# Substitutions in a minibinder against a YwqJ-like deaminase

The target is a YwqJ-like deaminase from Burkholderiales, possibly a single domain of it.

Target sequence: MTKNSLTIHQIKAAANEYAISTRDKNTDNRMMSLAISSDAKLKVFAMSGGIAPPDGTVDPTKPYPQYLQLFEPKAPWRSLQVPGPANRPYSVCSEAHIWLELMGRGRNPRHYTLVSFNRLGIIAAPCANCSLWVENAFGAVYKETTSYAGHDRQRP

Starting binder sequence: SIPELMIFLENLAKNFEYDTPKQKKEVLKAFKKLEKKMAKRIKEGKSDKELFNEMLKFMAVFRKIVFN

In silico complex, binder last:
């Protein structure tokens, strides 16, 4: 896949746009992520939290989409040591939700740039759990050179 | 349901954003093997859990081909 038609301005604008458009739904301080295609035409969005089953445990009584049950046991975080350094399930992070959503759409996550941000639209680094796997799973992970938003996600 | 998941897997195998035509060929070959195994397991009266496990084995192969 080609690199780099995606600019820093496009990444930041998308994060700000999604933070603003979802702010009334994000009263719980959930971290958010976008996967953005190289031409910026496809954006896949997710929030952190319990909309996906933890750590690949399948519960058929939940309204969780059945196709996600096929991906999560083979997800990139499933080979990592449990518990993770952030002392929470790997699967609750918005980055994990993005990976699952892309796979469910038949999209290769290695063709996408991942960016995570808080409810104010400020870019955040992946948390300690997600930092172990996202760089290998996505085509690029956008991070600020100065970490000033990551503390809102309770990242170590 | 198992039949709905098999339809999903067929669509995934055919339409995933592969990096190479070789990846697509290998995944489609693995999917054909899954179809044969599922037909056999259904005739043997295997449970939905056992059938789902066969699909998970395919997903492991898929991941290895696509992300290797």
């Amino acid at each position: 896949m080609t690199k780099n038609s995606l600019t820093i301005h496009q990444i930041k604008a998308a994060a700000n746009e999604y933070a603003i458009s979802t702010r009334d739904k994000n009263t719980d301080n959930r971290m958010m992520s976008l996967a953005i295609s190289s031409d910026a035409k496809l954006k896949v969005f997710a929030m952190s939290g319990g909309i996906a089953p933890p750590d690949g445990t399948v519960d058929p009584t939940k309204p969780y989409p059945q196709y996600l049950q096929l991906f999560e046991p083979k997800a990139p975080w499933r080979s990592l040591q449990v518990p993770g350094p952030a002392n929470r399930p790997y699967s609750v992070c918005s980055e994990a939700h993005i990976w699952l959503e892309l796979m469910g759409r038949g999209r290769n996550p290695r063709h996408y740039t991942l960016v995570s941000f808080n409810r104010l639209g400020i870019i955040a680094a992946p948390c300690a759990n997600c930092s172990l796997w996202v760089e290998n799973a996505f085509g690029a992970v956008y991070k600020e050179t100065t970490s000033y938003a990551g503390h809102d996600r309770q990242r170590p | 349901s198992i039949p709905e998941l098999m339809i999903f897997l067929e669509n995934l195998a055919k339409n995933f954003e592969y990096d190479t035509p070789k990846q697509k060929k290998e995944v489609l070959k693995a999917f054909k093997k899954l179809e044969k195994k599922m037909a056999k397991r259904i005739k043997e009266g295997k449970s939905d859990k056992e059938l789902f496990n066969e699909m998970l084995k395919f997903m492991a192969v898929f991941r290895k081909i696509v992300f290797n």

All structures and binding outcomes here are computed predictions, not measurements.

Mutant 1. The bottom line on L9->K/R63->A is much poorer predicted binding. In the starting binder, L9 in helix 1 rests against target L70, and R63 in helix 3 lies along target K74 and hydrogen-bonds to its backbone. The mutant cannot be placed reliably on the target. A charged lysine may suit the nonpolar L70 poorly, but its effect cannot be separated from that of the alanine.

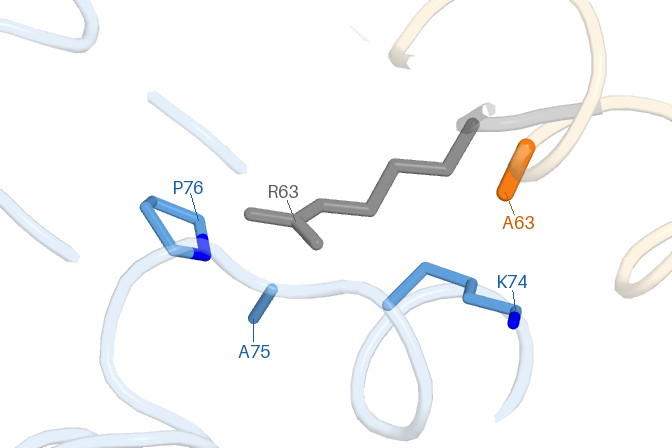
R63->A is shown near target K74, A75 and P76, with the old side chain gray, the new one orange and target residues blue. Throughout, dashed lines are the polar contacts of just the one model drawn; only those that persist from model to model count as bonds in the text.

Mutant 2. With N15->Y/L56->Y, binding is expected to decrease relative to the working design, still the starting sequence. Position 15 in helix 1 only grazes target G106 with either side chain. In helix 3, Y56 keeps the leucine's contact with target L70 but not with P73, and binder F52 and A60 lose target Q69 and K74. The bulky ring may unsettle this helix, although neither substitution is tested alone.

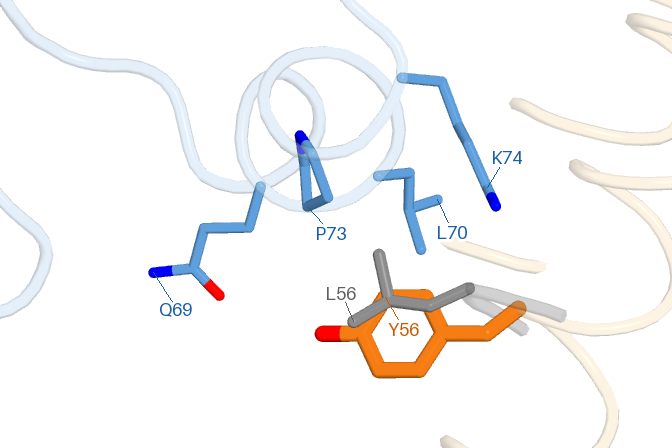
L56->Y is shown with target Q69, L70, P73 and K74.

Mutant 3. Predicted binding places L12->N above the working design. The leucine in helix 1 leans on target F71, whereas the asparagine hydrogen-bonds to the backbone of target M103. Binder M55 and F62 also gain contacts with target L70 and M103. A short amide probably suits this site because it can pair with backbone groups at the end of a target helix. This mutant becomes the working design.

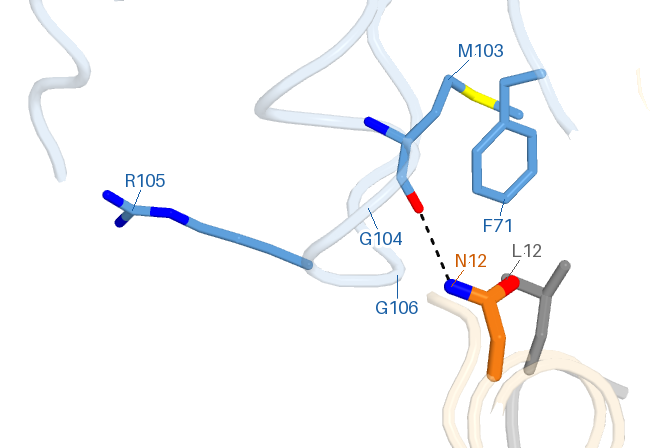
L12->N is shown with target F71, M103, G104, R105 and G106.

Mutant 4. The binding outlook for F52->L is likely neutral. The phenylalanine in helix 3 sits against target Q69 and L70, which the smaller leucine hardly reaches. That packing seems to contribute little, and the working design is unchanged.

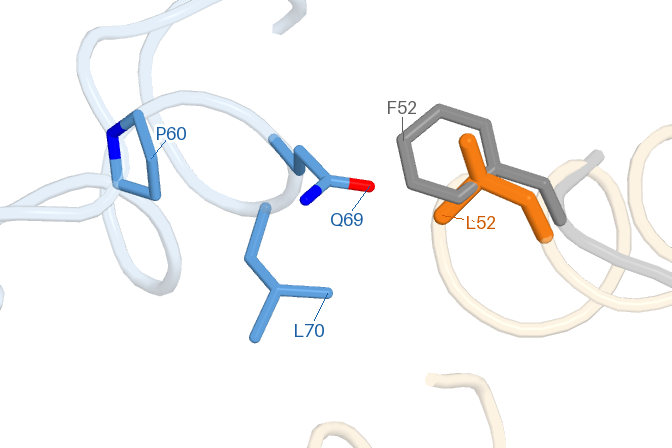
F52->L is shown with target P60, Q69 and L70.

Mutant 5. In the F16->H mutant, the modelled interaction is greatly weakened. F16, in the binder loop after helix 1, nestles against target M103, G106, R107 and N108. With histidine, no dependable binding arrangement emerges, suggesting that a smaller, more polar ring cannot replace this hydrophobic anchor.

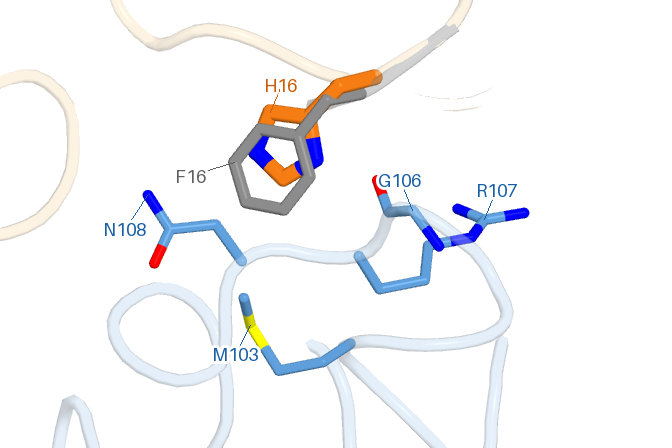
F16->H is shown laid onto the earlier design's pose, with target M103, G106, R107 and N108.

Mutant 6. The M55->I/R63->M change is predicted to help binding. Both positions are in helix 3. I55 largely gives up the methionine's contact with target L70, while M63 trades the arginine's hydrogen bond to the target K74 backbone for packing against W99. Binder L5 and F8 gain target Q69 and Q66, though F8 leaves F71. A flexible nonpolar chain against tryptophan is a plausible benefit, but the credit belongs to the pair, and both substitutions enter the working design.

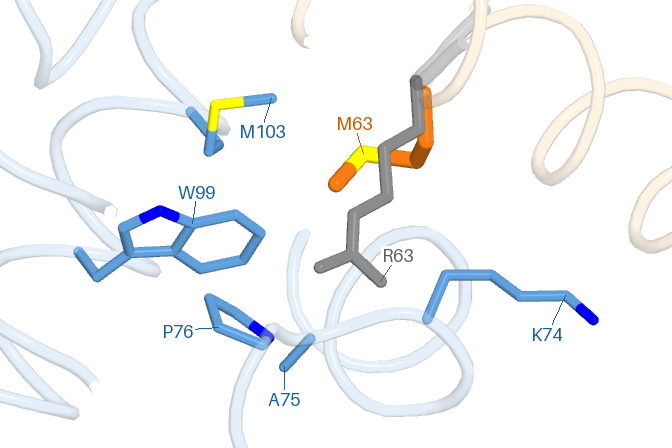
R63->M is shown with target K74, A75, P76, W99 and M103.

Mutant 7. The bottom line on E17->H/L56->D is essentially unaffected predicted binding. In the binder loop, H17 keeps the backbone hydrogen bond to target G106 and still lies against R107. It loses the glutamate's salt bridge to R107 and its contacts with N108 and H111. D56 exchanges packing against target P73 for a salt bridge to K74. The new charge pair may offset the lost one, or neither may matter much. The pair is not retained.

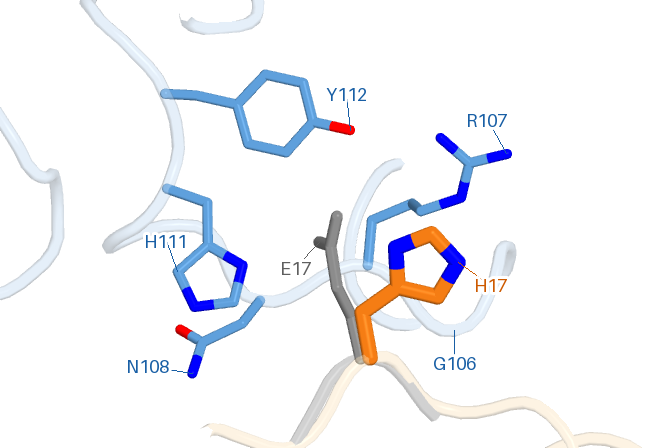
E17->H is shown with target G106, R107, N108, H111 and Y112.

Mutant 8. With N15->G, binding is expected to stay level with the working design. Both residues merely skim target G106, so the asparagine side chain appears dispensable. The working design keeps N15.

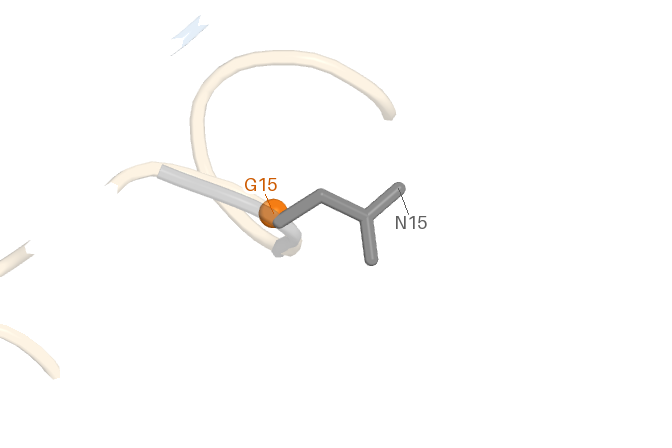
N15->G is shown, with no target residue close enough to be drawn.

Mutant 9. Predicted binding places F16->R/F67->R far below the working design. R16 keeps only target G106 from the phenylalanine's site. Near the end of helix 3, F67 lies against target M103, P109 and R110 and hydrogen-bonds to R110 through its backbone, whereas R67 scarcely meets R110. The pair removes hydrophobic cover from M103 and brings positive charges toward an arginine-bearing target loop, and both effects are probably unfavorable.

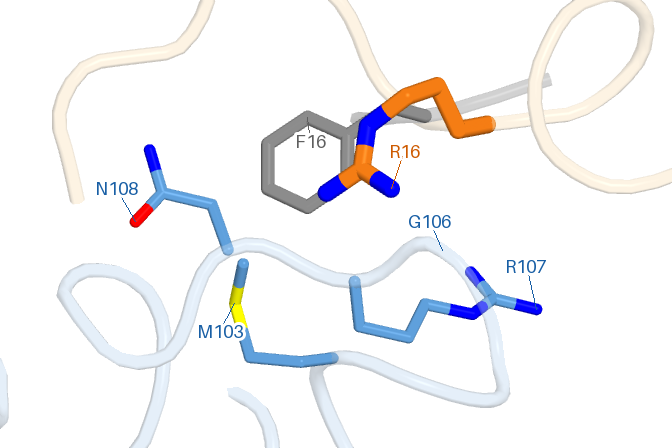
F16->R is shown with target M103, G106, R107 and N108.

Mutant 10. The binding outlook for the reversion N12->L is likely negative. In the working design, N12 touches target F71 and hydrogen-bonds to the backbones of M103 and G104. Leucine keeps only the F71 contact, supporting the inference that these hydrogen bonds are what favors asparagine. N12 stays.

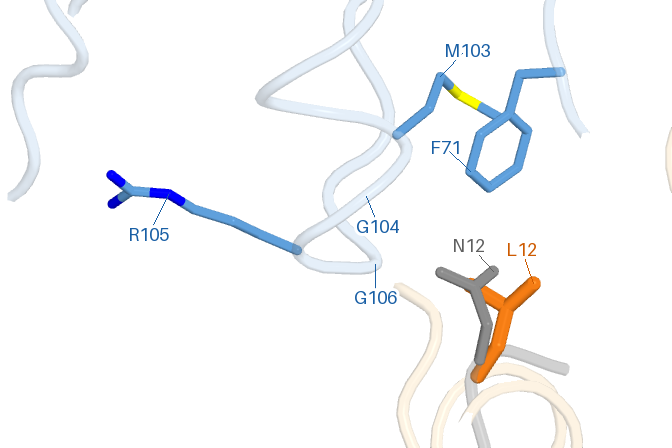
N12->L is shown with target F71, M103, G104, R105 and G106.

Mutant 11. In the F16->Q/E17->W mutant, the modelled interaction is severely weakened. The original loop residues together engage target M103, G106 to N108 and H111, but the mutant has no trustworthy placement. Mutant 5 suggests that losing F16 could be enough, so the tryptophan's own effect is unknown.

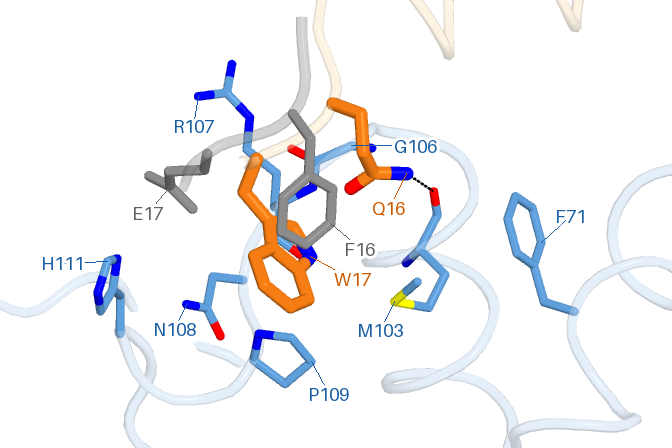
F16->Q/E17->W is shown with target F71, M103, G106, R107, N108, P109 and H111.

Mutant 12. The F8->L change is predicted to hurt binding. From helix 1, F8 spans target Q66, Y67, L70 and G104, while leucine reaches only Y67. Binder L5 loses target Q69 and L70, and L5, L9 and N12 all pick up Y67. The large ring probably both fills this site and sets the position of its helix, so it is kept.

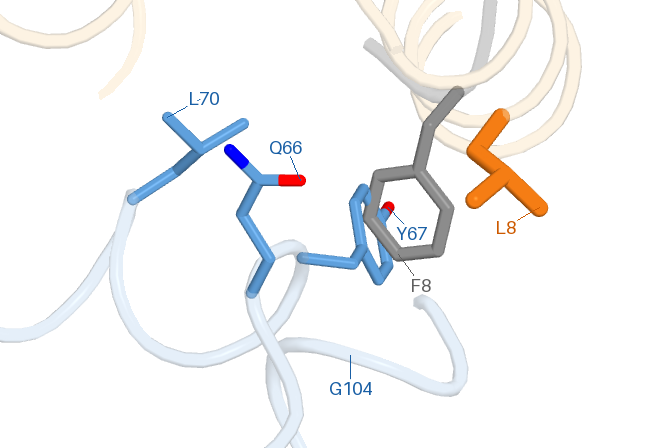
F8->L is shown with target Q66, Y67, L70 and G104.

Mutant 13. The bottom line on E44->Q is no appreciable change in predicted binding. This helix 2 position makes no lasting target contact with either residue, which probably explains why its charge is immaterial. The substitution is not adopted.

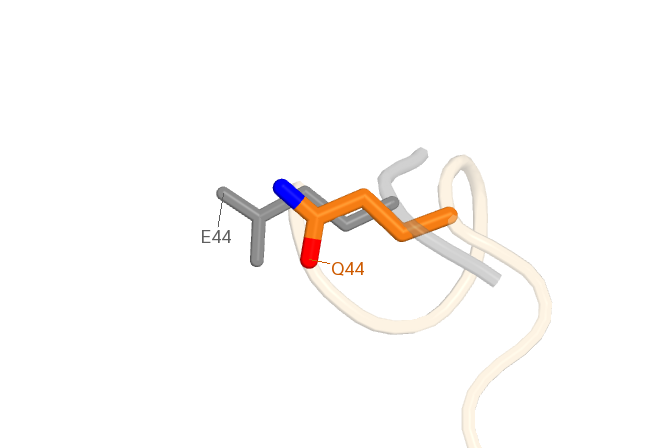
E44->Q is shown, with no target residue near enough to be drawn.

Mutant 14. With L9->M, binding is expected to match the working design. Methionine rests against target L70 as leucine does, suggesting that either medium-sized nonpolar chain serves. L9 is kept.

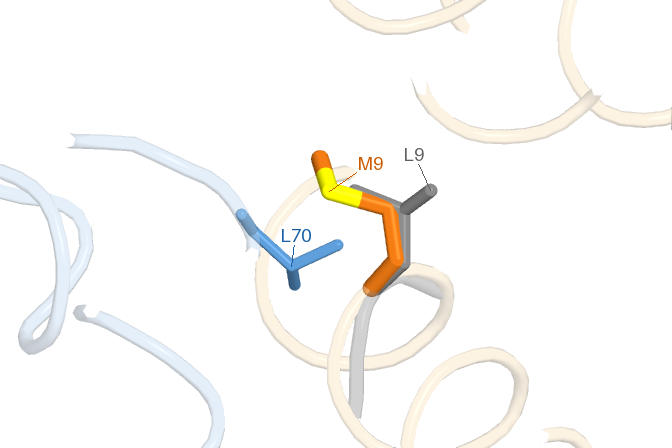
L9->M is shown with target L70.

Mutant 15. Predicted binding places F16->H, now made in the updated working design, far below that design. H16 touches target G106 and hydrogen-bonds to its backbone, but loses M103, R107 and N108. Binder L5 and F8 also come away from target Q66. The hydrogen bond appears a poor exchange for the phenylalanine's broad packing.

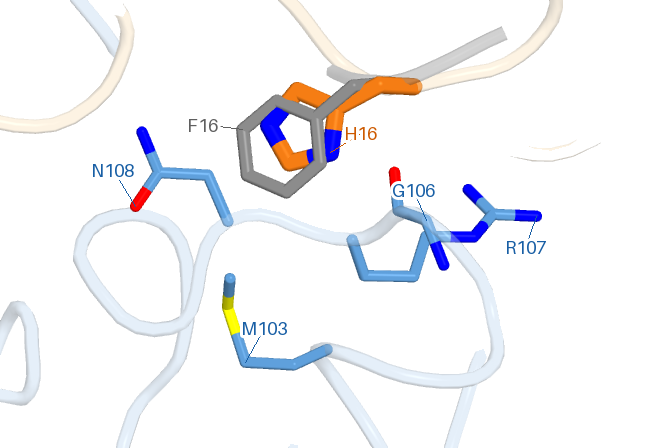
F16->H is shown with target M103, G106, R107 and N108.

Mutant 16. The binding outlook for F52->Y is likely neutral. Tyrosine preserves the contact with target Q69 and adds a hydrogen bond to its backbone. The added bond brings no evident gain, consistent with the tolerance seen in mutant 4, and F52 stays.

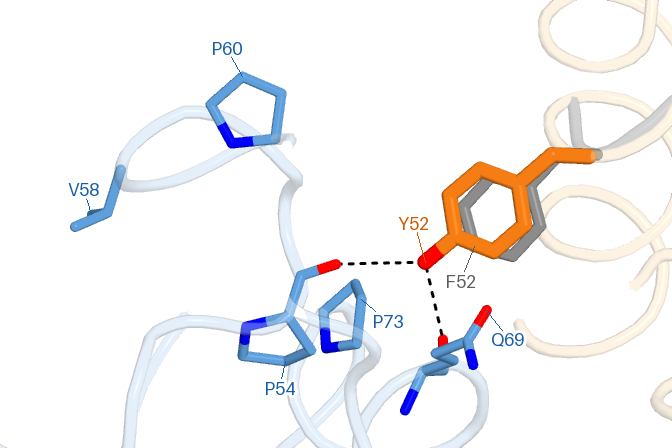
F52->Y is shown with target P54, V58, P60, Q69 and P73.

Mutant 17. In the F67->L mutant, the modelled interaction is weakened. L67 keeps target M103 and the backbone hydrogen bond to R110, and gains W99, but no longer lies against P109 and R110. An aromatic face probably covers that loop better than a branched chain, and F67 is retained.

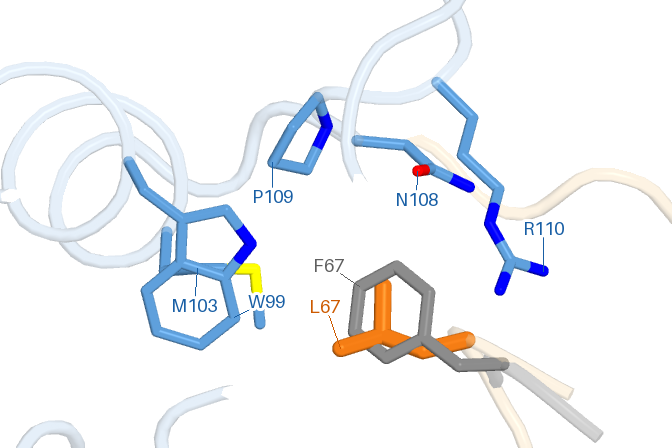
F67->L is shown with target W99, M103, N108, P109 and R110.

Mutant 18. The L9->F/E17->L change is predicted to hurt binding badly. It puts a larger ring at the position facing target L70 and removes the carboxylate paired with target R107. The mutant cannot be positioned with confidence, so there are no new contacts to explain the result, and either substitution or both could be responsible.

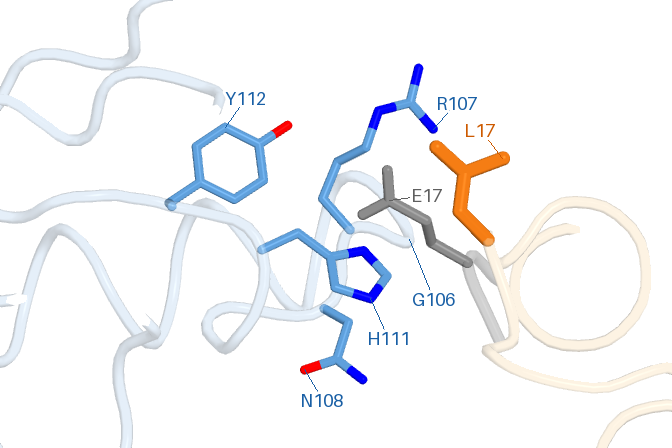
E17->L is shown with target G106, R107, N108, H111 and Y112.

The best design overall is mutant 6, which carries L12->N/M55->I/R63->M. It has a confidently modelled interface and is predicted to bind far better than the starting binder.

Final binder sequence: SIPELMIFLENNAKNFEYDTPKQKKEVLKAFKKLEKKMAKRIKEGKSDKELFNEILKFMAVFMKIVFN

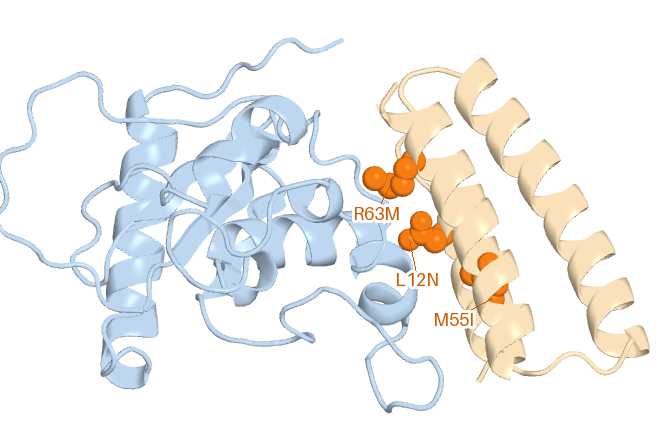
The whole final complex is shown with the target pale blue, the binder pale orange and the side chains that differ from the start as orange spheres.

The predictions favor a binder that covers the target's helical patch around L70, F71, W99 and M103 with nonpolar side chains and also engages the loop from G106 to H111. Phenylalanine is preferred at binder position 16, against target M103 and G106 to N108; at 8, against Q66, Y67, L70 and G104; and at 67, against M103, P109 and R110. Position 12 favors asparagine, which can hydrogen-bond to the target backbone at M103 and G104. Leucine or methionine suits position 9, and methionine at 63, facing target W99, is favored together with isoleucine at 55.

Binder position 52 tolerates leucine or tyrosine, 15 tolerates glycine and 44 tolerates glutamine, all without predicted gain. E17 pairs with target R107, though histidine is accepted there alongside D56. The predictions argue against polar or charged residues at 16 and against leucine at 8, 12 or 67. Lysine or phenylalanine at 9, tyrosine at 15 or 56, tryptophan or leucine at 17, alanine at 63 and arginine at 67 appear only in unfavorable pairs, so they warrant caution without individual blame.